Student: The target is a YbjN domain-containing protein from an unclassified Sphingopyxis.

Target sequence: MRKMAGYCAAGLALALASPASAELIDARSPKTIAALIESQGWQAEIDTPAGEPPFIKARRNGELFVAAFMNCTDGKNCKTLQFFFGFTDAKQVPLEKINEWNRDKRFARAYRDEEGDPVLAMDVDLDFRGLPRENVGELLNTWTGLMDSYRVFVRGE

Starting minibinder: MEEKYKGLSEEEYQERSKKFSALMVKRRKKGKKLTKEDLEEVEKLARELGYIKMISFPKYDEQ

Modelled complex:
């Protein structure tokens, strides 16, 4: 009976391959988050105001959104992100409509801020070594899809 | 023309970008409220920086 020597080479080649290290993304490196945003074809500008946590101003199709770094120690080593944007020209959106968003949509919360502007925010916990790059990429895709949905929801565009 | 600077020189863009960010930092602080003049300046800076939609920053400083 013929031996299985032919399968050893294929199996050994796979077993000898070095495992690829999964890149984990956390909130300690604003440059890493900015690079991920830029990899989508958008612009990202990091601001690090003195005595304040960093944040990223992102531009997608001319629309501004922010990635704010939070849960920081002395403005550094941040643990979480909050994506947010809003509209300064939509103060007429009633609270009942905002409640409909929160009832029907996932991941992001809607509210009217202290100036009466409708805002959308999505918090991402990146503590404890963060998330794989693909997970953070999918969170970005989720966020920008929600931005588009919220624009239609509050403005009809 | 430099499209990423929206028709401004690099120096002009960075100056406005810093002013815009300073106002956003002020808005984030607890117990701080932008004045009417501050809100008008934010809107003006957003136009000059080429943002087609304005945003509000959350006011809570979580730390």
């Amino acid at each position: 009976m013929r031996k299985m020597a032919g399968y050893c080479a294929a199996g050994l080649a796979l077993a000898l391959a070095s495992p690829a290290s999964a890149e984990l993304i956390d909130a300690r490196s604003p440059k890493t988050i900015a690079a991920l945003i830029e990899s989508q074809g958008w612009q990202a500008e990091i601001d690090t105001p003195a005595g304040e946590p960093p944040f990223i101003k992102a531009r997608r199709n001319g629309e501004l959104f922010v990635a704010a770094f939070m849960n920081c120690t002395d403005g550094k080593n941040c643990k979480t992100l909050q994506f947010f944007f809003g509209f300064t020209d939509a103060k007429q959106v009633p609270l009942e409509k905002i409640n409909e968003w929160n009832r029907d949509k996932r991941f992001a919360r809607a509210y009217r801020d202290e100036e009466g502007d409708p805002v959308l925010a999505m918090d991402v916990d990146l503590d404890f070594r963060g998330l794989p790059r693909e997970n953070v990429g999918e969170l970005l895709n989720t966020w920008t899809g929600l931005m588009d949905s919220y624009r239609v929801f509050v403005r009809g565009e | 023309m430099e499209e990423k600077y929206k028709g401004l020189s690099e120096e002009e863009y960075q100056e406005r970008s810093k002013k815009f960010s300073a106002l956003m930092v002020k808005r984030r602080k607890k117990g701080k409220k932008l004045t009417k003049e501050d809100l008008e300046e934010v809107e003006k800076l957003a136009r000059e920086l080429g943002y087609i939609k304005m945003i509000s920053f959350p006011k809570y400083d979580e730390q």

Tutor: All structures and outcomes here are computed, and none has been measured.

Student: Should the binder with phenylalanine 20 to isoleucine and valine 25 to lysine be considered a gain-of-binding variant?

Tutor: No, predicted binding falls sharply. In the starting binder's first helix, Phe20 rests against target Lys57 and Leu64, and Val25 against Pro49, Glu52 and Phe55. Removing the ring and adding a charge may spoil that packing, but the design has no reliable pose to check.

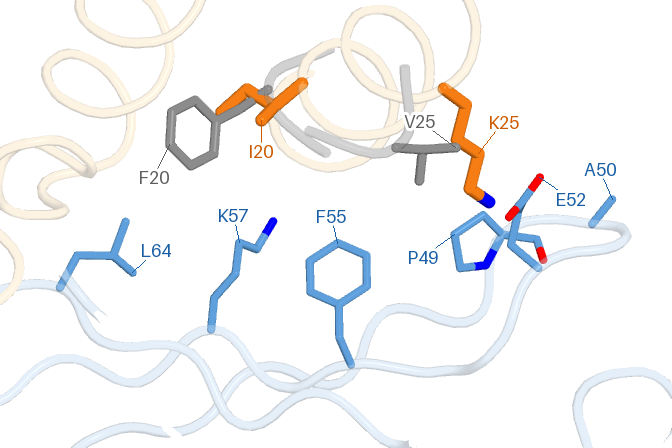
Phenylalanine 20 to isoleucine and valine 25 to lysine on the earlier pose, with old side chains gray, new ones orange and target residues, including Phe55 and Leu64, blue. Only one of the repeated predictions is pictured each time, with dashes for its possible hydrogen bonds; a bond that most other predictions lack is treated as absent in the text.

Student: What would you anticipate from tyrosine 51 to glutamine with isoleucine 55 to methionine?

Tutor: A steep predicted decline. Binder loop residue Tyr51 lies against target Arg59 and Leu64, while Ile55 covers Leu64, Val66 and Phe84 through Gly86. More flexible side chains may fit these strands poorly, though the new pose is too uncertain to say.

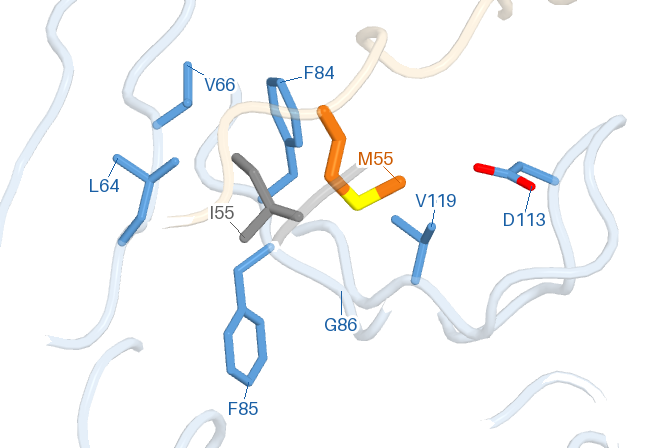
Isoleucine 55 to methionine on the earlier pose, near target Leu64, Val66 and Phe84.

Student: Should glycine 50 to phenylalanine and phenylalanine 57 to leucine go into affinity maturation?

Tutor: No, they are predicted to undermine binding badly, leaving no dependable pose. Binder Gly50 makes a backbone hydrogen bond to target Arg59, and Phe57 contacts target Phe55 and Val66. The loop may need glycine's flexibility, but either mutation could be responsible.

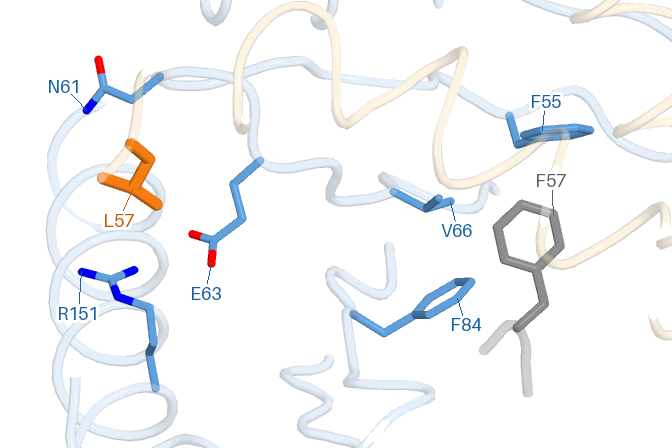
Phenylalanine 57 to leucine on the earlier pose, near target Phe55 and Val66.

Student: Do isoleucine 52 to lysine and methionine 54 to asparagine make a better or a worse binder?

Tutor: A better one in the prediction, and the new running best. Binder Lys52 keeps the backbone pairing with target Gly62 and adds a hydrogen bond to Asn61's backbone. Asn54 trades methionine's contact with target Thr88 for Glu63 and Phe87, and hydrogen-bonds to Leu64's backbone. Polar side chains seem to suit this exposed backbone.

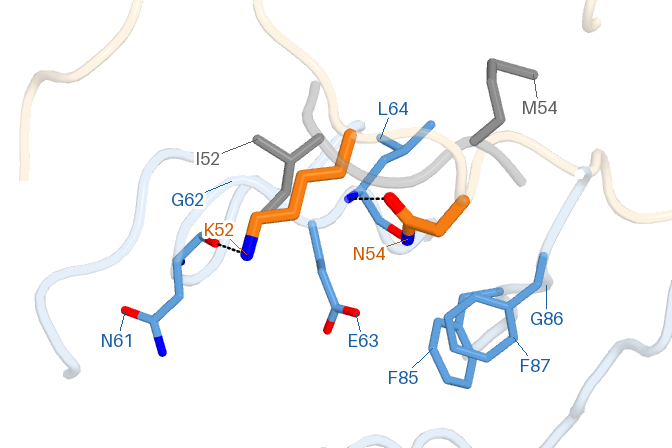
Isoleucine 52 to lysine and methionine 54 to asparagine beside target Asn61 through Leu64 and Phe87.

Student: Do glutamate 43 to phenylalanine and lysine 53 to aspartate give a gain of binding?

Tutor: Yes, a predicted gain, and both are carried forward. In the binder's second helix, Glu43 has no stable contact, whereas Phe43 leans on target Thr88. Binder residue 53 only grazes the target either way. Added nonpolar contact may help, as may removing a positive charge near target Arg155.

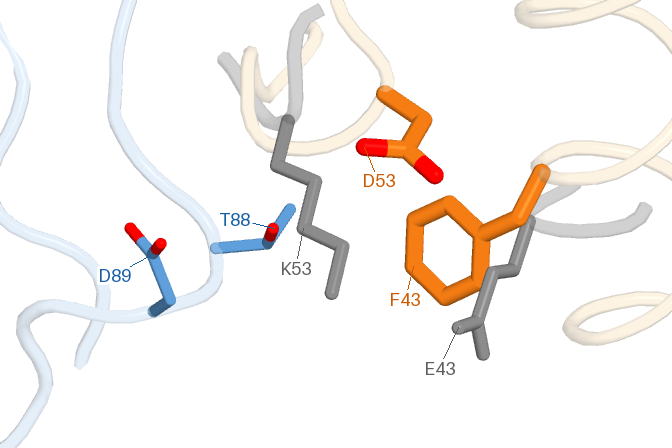
Glutamate 43 to phenylalanine and lysine 53 to aspartate near target Thr88 and Asp89.

Student: What do you expect from arginine 27 to methionine with tyrosine 51 to tryptophan?

Tutor: A large predicted decline, with no trustworthy pose. Methionine cannot replace binder Arg27's salt bridges to target Asp113 and Asp117, and tryptophan may be too bulky for Tyr51's place against target Arg59 and Leu64.

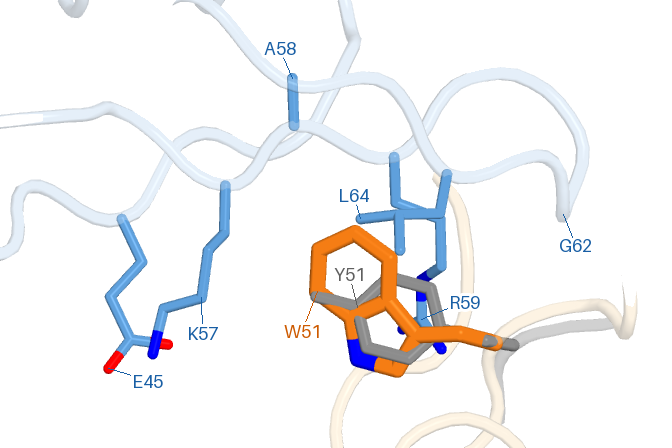
Tyrosine 51 to tryptophan near target Arg59 and Leu64.

Student: Are lysine 6 to alanine, lysine 30 to proline and arginine 47 to glutamate worth including?

Tutor: Yes, together they boost predicted binding and join the running best. The mutated positions have little or no target contact before or after, so the effect may be indirect. Binder Glu2 now pairs its backbone with target Gly41 and settles against Trp42 and Arg59, although binder Tyr13 loses target Glu45.

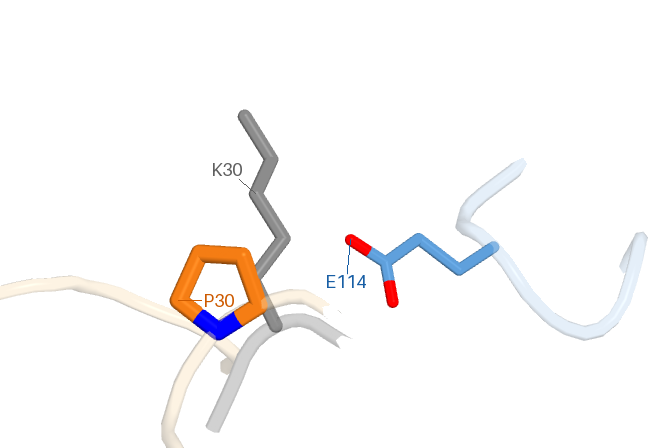
Lysine 30 to proline near target Glu114.

Student: Is the binder better or worse with serine 56 to alanine and phenylalanine 57 to methionine?

Tutor: Better, as modelled, so this becomes the running best. Binder Ala56 keeps serine's contact with target Gly86 but loses Phe84, and Met57 gives up the ring's packing on target Phe55 and Val66. Binder Met24 now meets those residues and Lys57, so removing the ring may let the helix settle closer.

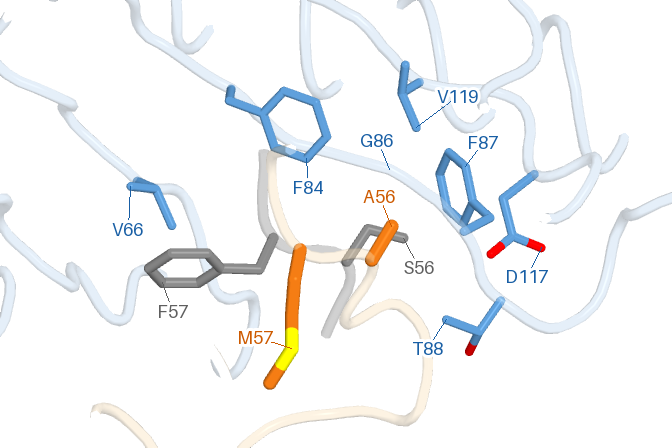
Serine 56 to alanine and phenylalanine 57 to methionine near target Val66, Phe84 and Gly86.

Student: Is isoleucine 55 to valine with aspartate 61 to lysine a gain-of-binding variant?

Tutor: No, it is predicted to lose binding. The shorter binder Val55 only brushes target Leu64, where isoleucine packs, and binder Met24 loses target Val66. Binder residue 61 makes no lasting contact in either form, so the cause is uncertain.

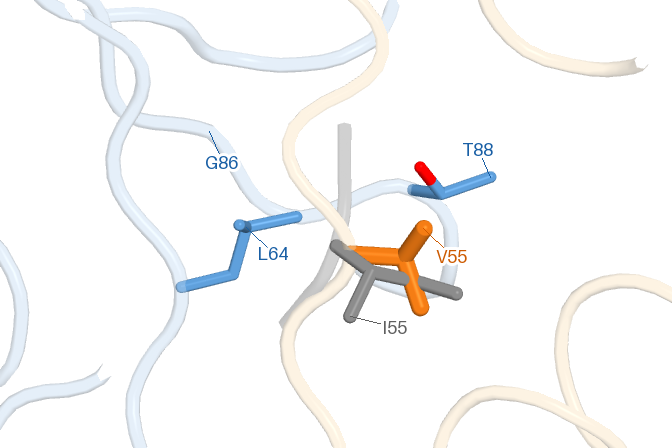
Isoleucine 55 to valine near target Leu64, Gly86 and Thr88.

Student: What would tyrosine 5 to threonine and asparagine 54 to aspartate do?

Tutor: Cause a large drop in predicted binding. Binder Asp54 keeps target Phe87 and gains a salt bridge to Arg151, but sits near the negative Glu63, which may repel it. Thr5 loses tyrosine's faint contact with target Arg59, and binder Glu2 loses its salt bridge there.

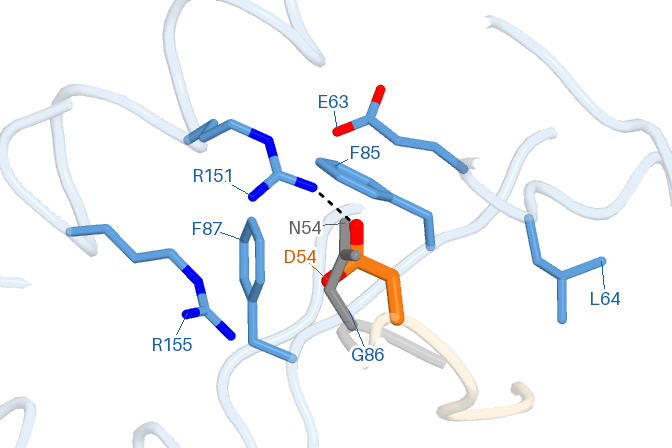
Asparagine 54 to aspartate near target Glu63, Phe87 and Arg151.

Student: Should glutamate 3 to aspartate and leucine 39 to lysine go into affinity maturation?

Tutor: No, they seem to weaken predicted binding. Binder Asp3 keeps the backbone hydrogen bond to target Arg59, and Lys39 reaches target Glu115 with a salt bridge where leucine has no steady partner. Neither explains the decline, though binder Ser21 loses packing on target Asp47 and Asp53 its bond to target Thr88.

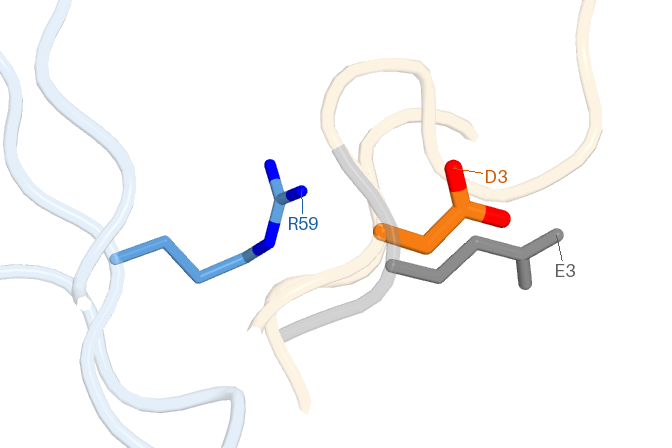
Glutamate 3 to aspartate beside target Arg59.

Student: Do tyrosine 5 to valine and phenylalanine 20 to methionine make a better or a worse binder?

Tutor: A much worse one, by prediction. Binder Met20 merely skims target Leu64, where the ring covers both it and Lys57. Val5 is as marginal to target Arg59 as tyrosine, yet binder Glu2 loses its hold on Arg59 and Arg60. Both helix and tail may be loosened.

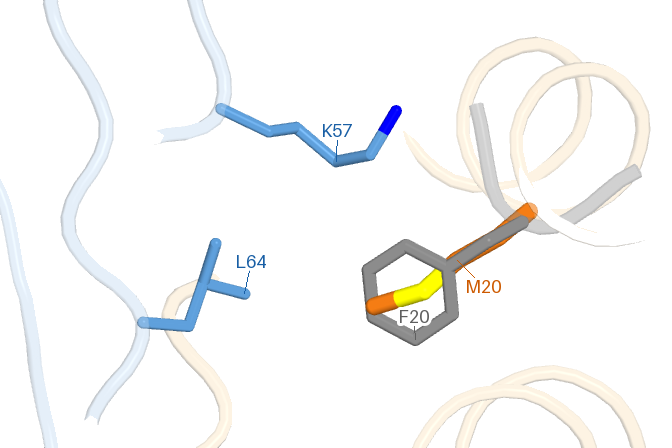
Phenylalanine 20 to methionine near target Lys57 and Leu64.

Student: Is there a gain from glutamine 14 to lysine, leucine 39 to lysine and glutamate 62 to lysine?

Tutor: No, a predicted loss. Binder residue 14 stays at the fringe of target Glu45, and Lys39 again pairs with target Glu115. Lys62 abandons glutamate's packing on target Met70 and Asn71 and its hydrogen bond to Asn71's backbone, a plausible cost.

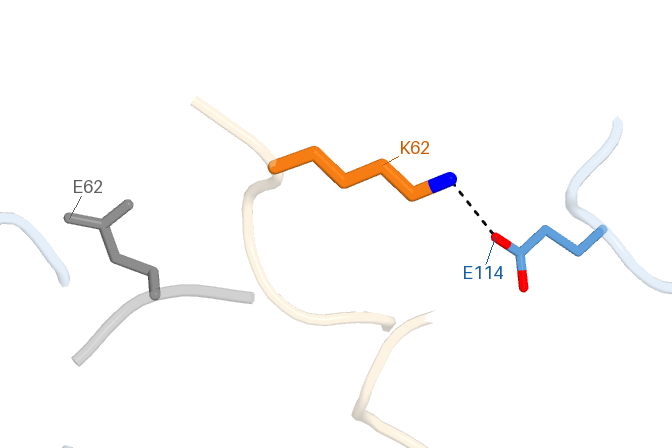
Glutamate 62 to lysine, with the old binder laid onto the new pose and target Glu114 drawn.

Student: What do you anticipate from glutamate 2 to tyrosine with tyrosine 51 to serine?

Tutor: A severe predicted decline. Binder Glu2 nestles against target Trp42 and Arg59 through Asn61, forming a salt bridge to Arg59 and hydrogen bonds to the backbone of Asn61 and Gly62. Tyr2 keeps none of this. Binder Ser51 hydrogen-bonds to Arg59 but loses the ring's packing there and on Leu64.

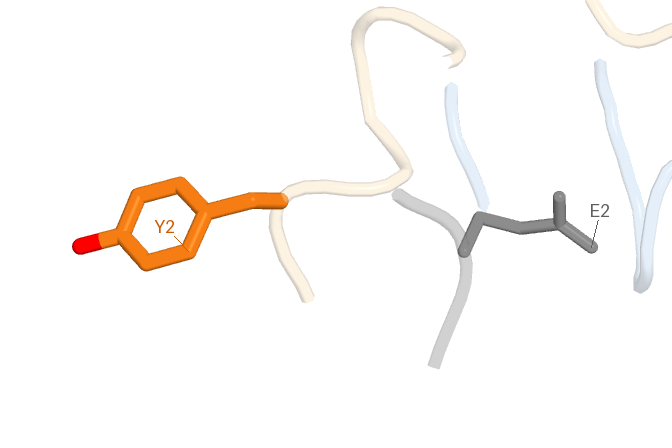
Glutamate 2 to tyrosine, with the old binder laid onto the new pose and no target residue close enough to draw.

Student: Should phenylalanine 20 to methionine and tyrosine 60 to phenylalanine be taken forward?

Tutor: No, they lower predicted binding. Binder Met20 holds target Lys57 but loses Leu64, again suggesting that the ring fits better. Binder Phe60 keeps target Ala68 and swaps Met70 for Phe55 and Val66, while binder Met24 loses Val66, perhaps through competition.

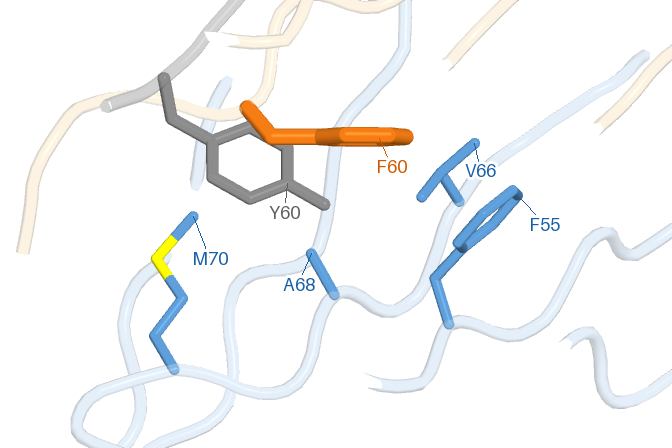
Tyrosine 60 to phenylalanine near target Phe55, Val66, Ala68 and Met70.

Student: Do methionine 1 to isoleucine and glutamate 2 to serine leave a better or a worse binder?

Tutor: A far worse one in the model. Binder Met1 only glances off target Gly41, but neither replacement holds the target, and binder Glu3 loses its backbone bond to target Arg59. Like tyrosine, serine lacks the negative charge that probably anchors this tail.

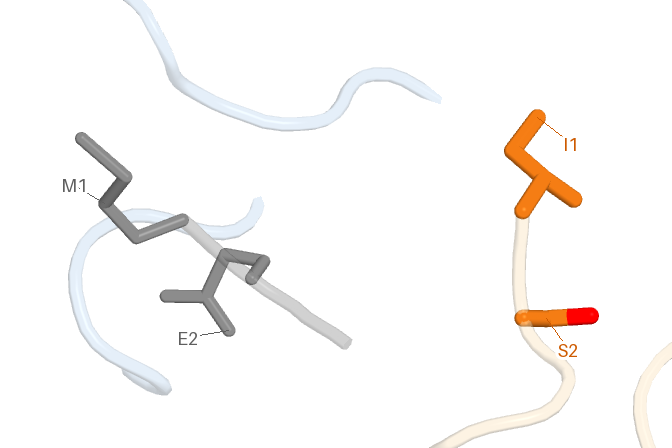
Methionine 1 to isoleucine and glutamate 2 to serine, with the old binder laid onto the new pose and no target residue close enough to draw.

Student: Does glutamate 3 to alanine with lysine 52 to arginine gain binding?

Tutor: No, it is expected to lose binding. Binder Ala3 preserves the backbone bond to target Arg59. Arg52 still pairs with target Gly62, but drops the hydrogen bond to Asn61 and approaches the positive Arg151, so repulsion may contribute.

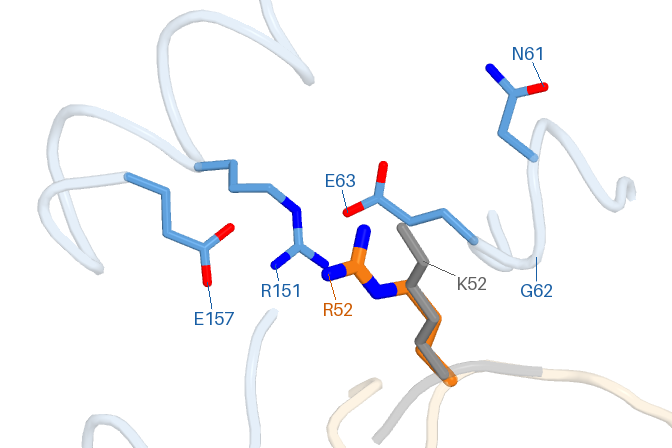
Lysine 52 to arginine near target Asn61, Gly62 and Arg151.

Student: What would you expect from leucine 49 to isoleucine with isoleucine 55 to valine?

Tutor: Essentially no predicted change, so the running best stands. Binder Ile49 retains the backbone bond to target Arg59, and Val55 packs against target Leu64 here. Valine therefore seems tolerable, hinting that its earlier decline involves the accompanying aspartate 61 to lysine.

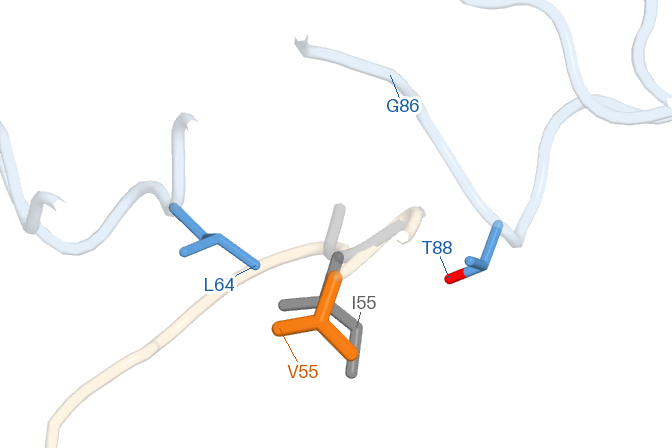
Isoleucine 55 to valine beside target Leu64, Gly86 and Thr88.

Student: Which design is best overall, and what does this target want?

Tutor: The design carrying Ala6, Pro30, Phe43, Glu47, Lys52, Asp53, Asn54, Ala56 and Met57. It is predicted to bind far better than the start, with a confidently modelled interface.

Its sequence: MEEKYAGLSEEEYQERSKKFSALMVKRRKPGKKLTKEDLEEVFKLAEELGYKDNIAMPKYDEQ

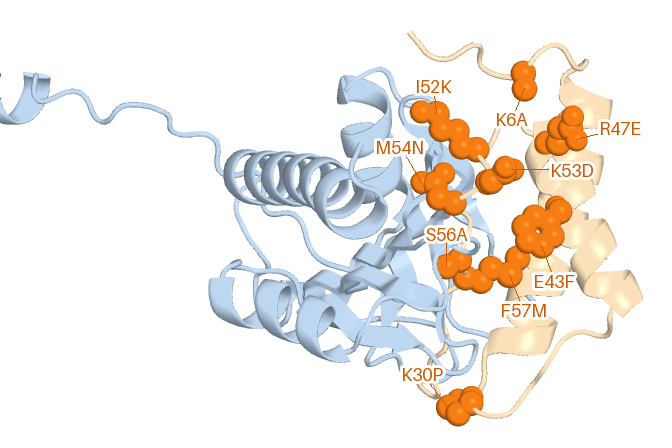
The whole final complex, with the target pale blue, the binder pale orange and side chains differing from the start as orange spheres.

Tutor: Since the mutations come in groups, individual credit remains an inference. The predictions favor nonpolar cover for the target's strands: binder Phe20 and Tyr51 over Leu64 and the long side chains of Lys57 and Arg59, Met24 and Val25 around Phe55, and isoleucine or valine at 55. Around that core, they favor binder Glu2 at target Arg59, Lys52 along Asn61 and Gly62, neutral Asn54 near Glu63, Phe43 on Thr88, Glu62 at Asn71, and Arg27 facing the acidic patch around Glu115.

They disfavor replacing binder Glu2 or the rings at 20 and 51, and placing like charges beside target Glu63 or Arg151. A new salt bridge is not enough, since several designs gain one and are still predicted to bind worse.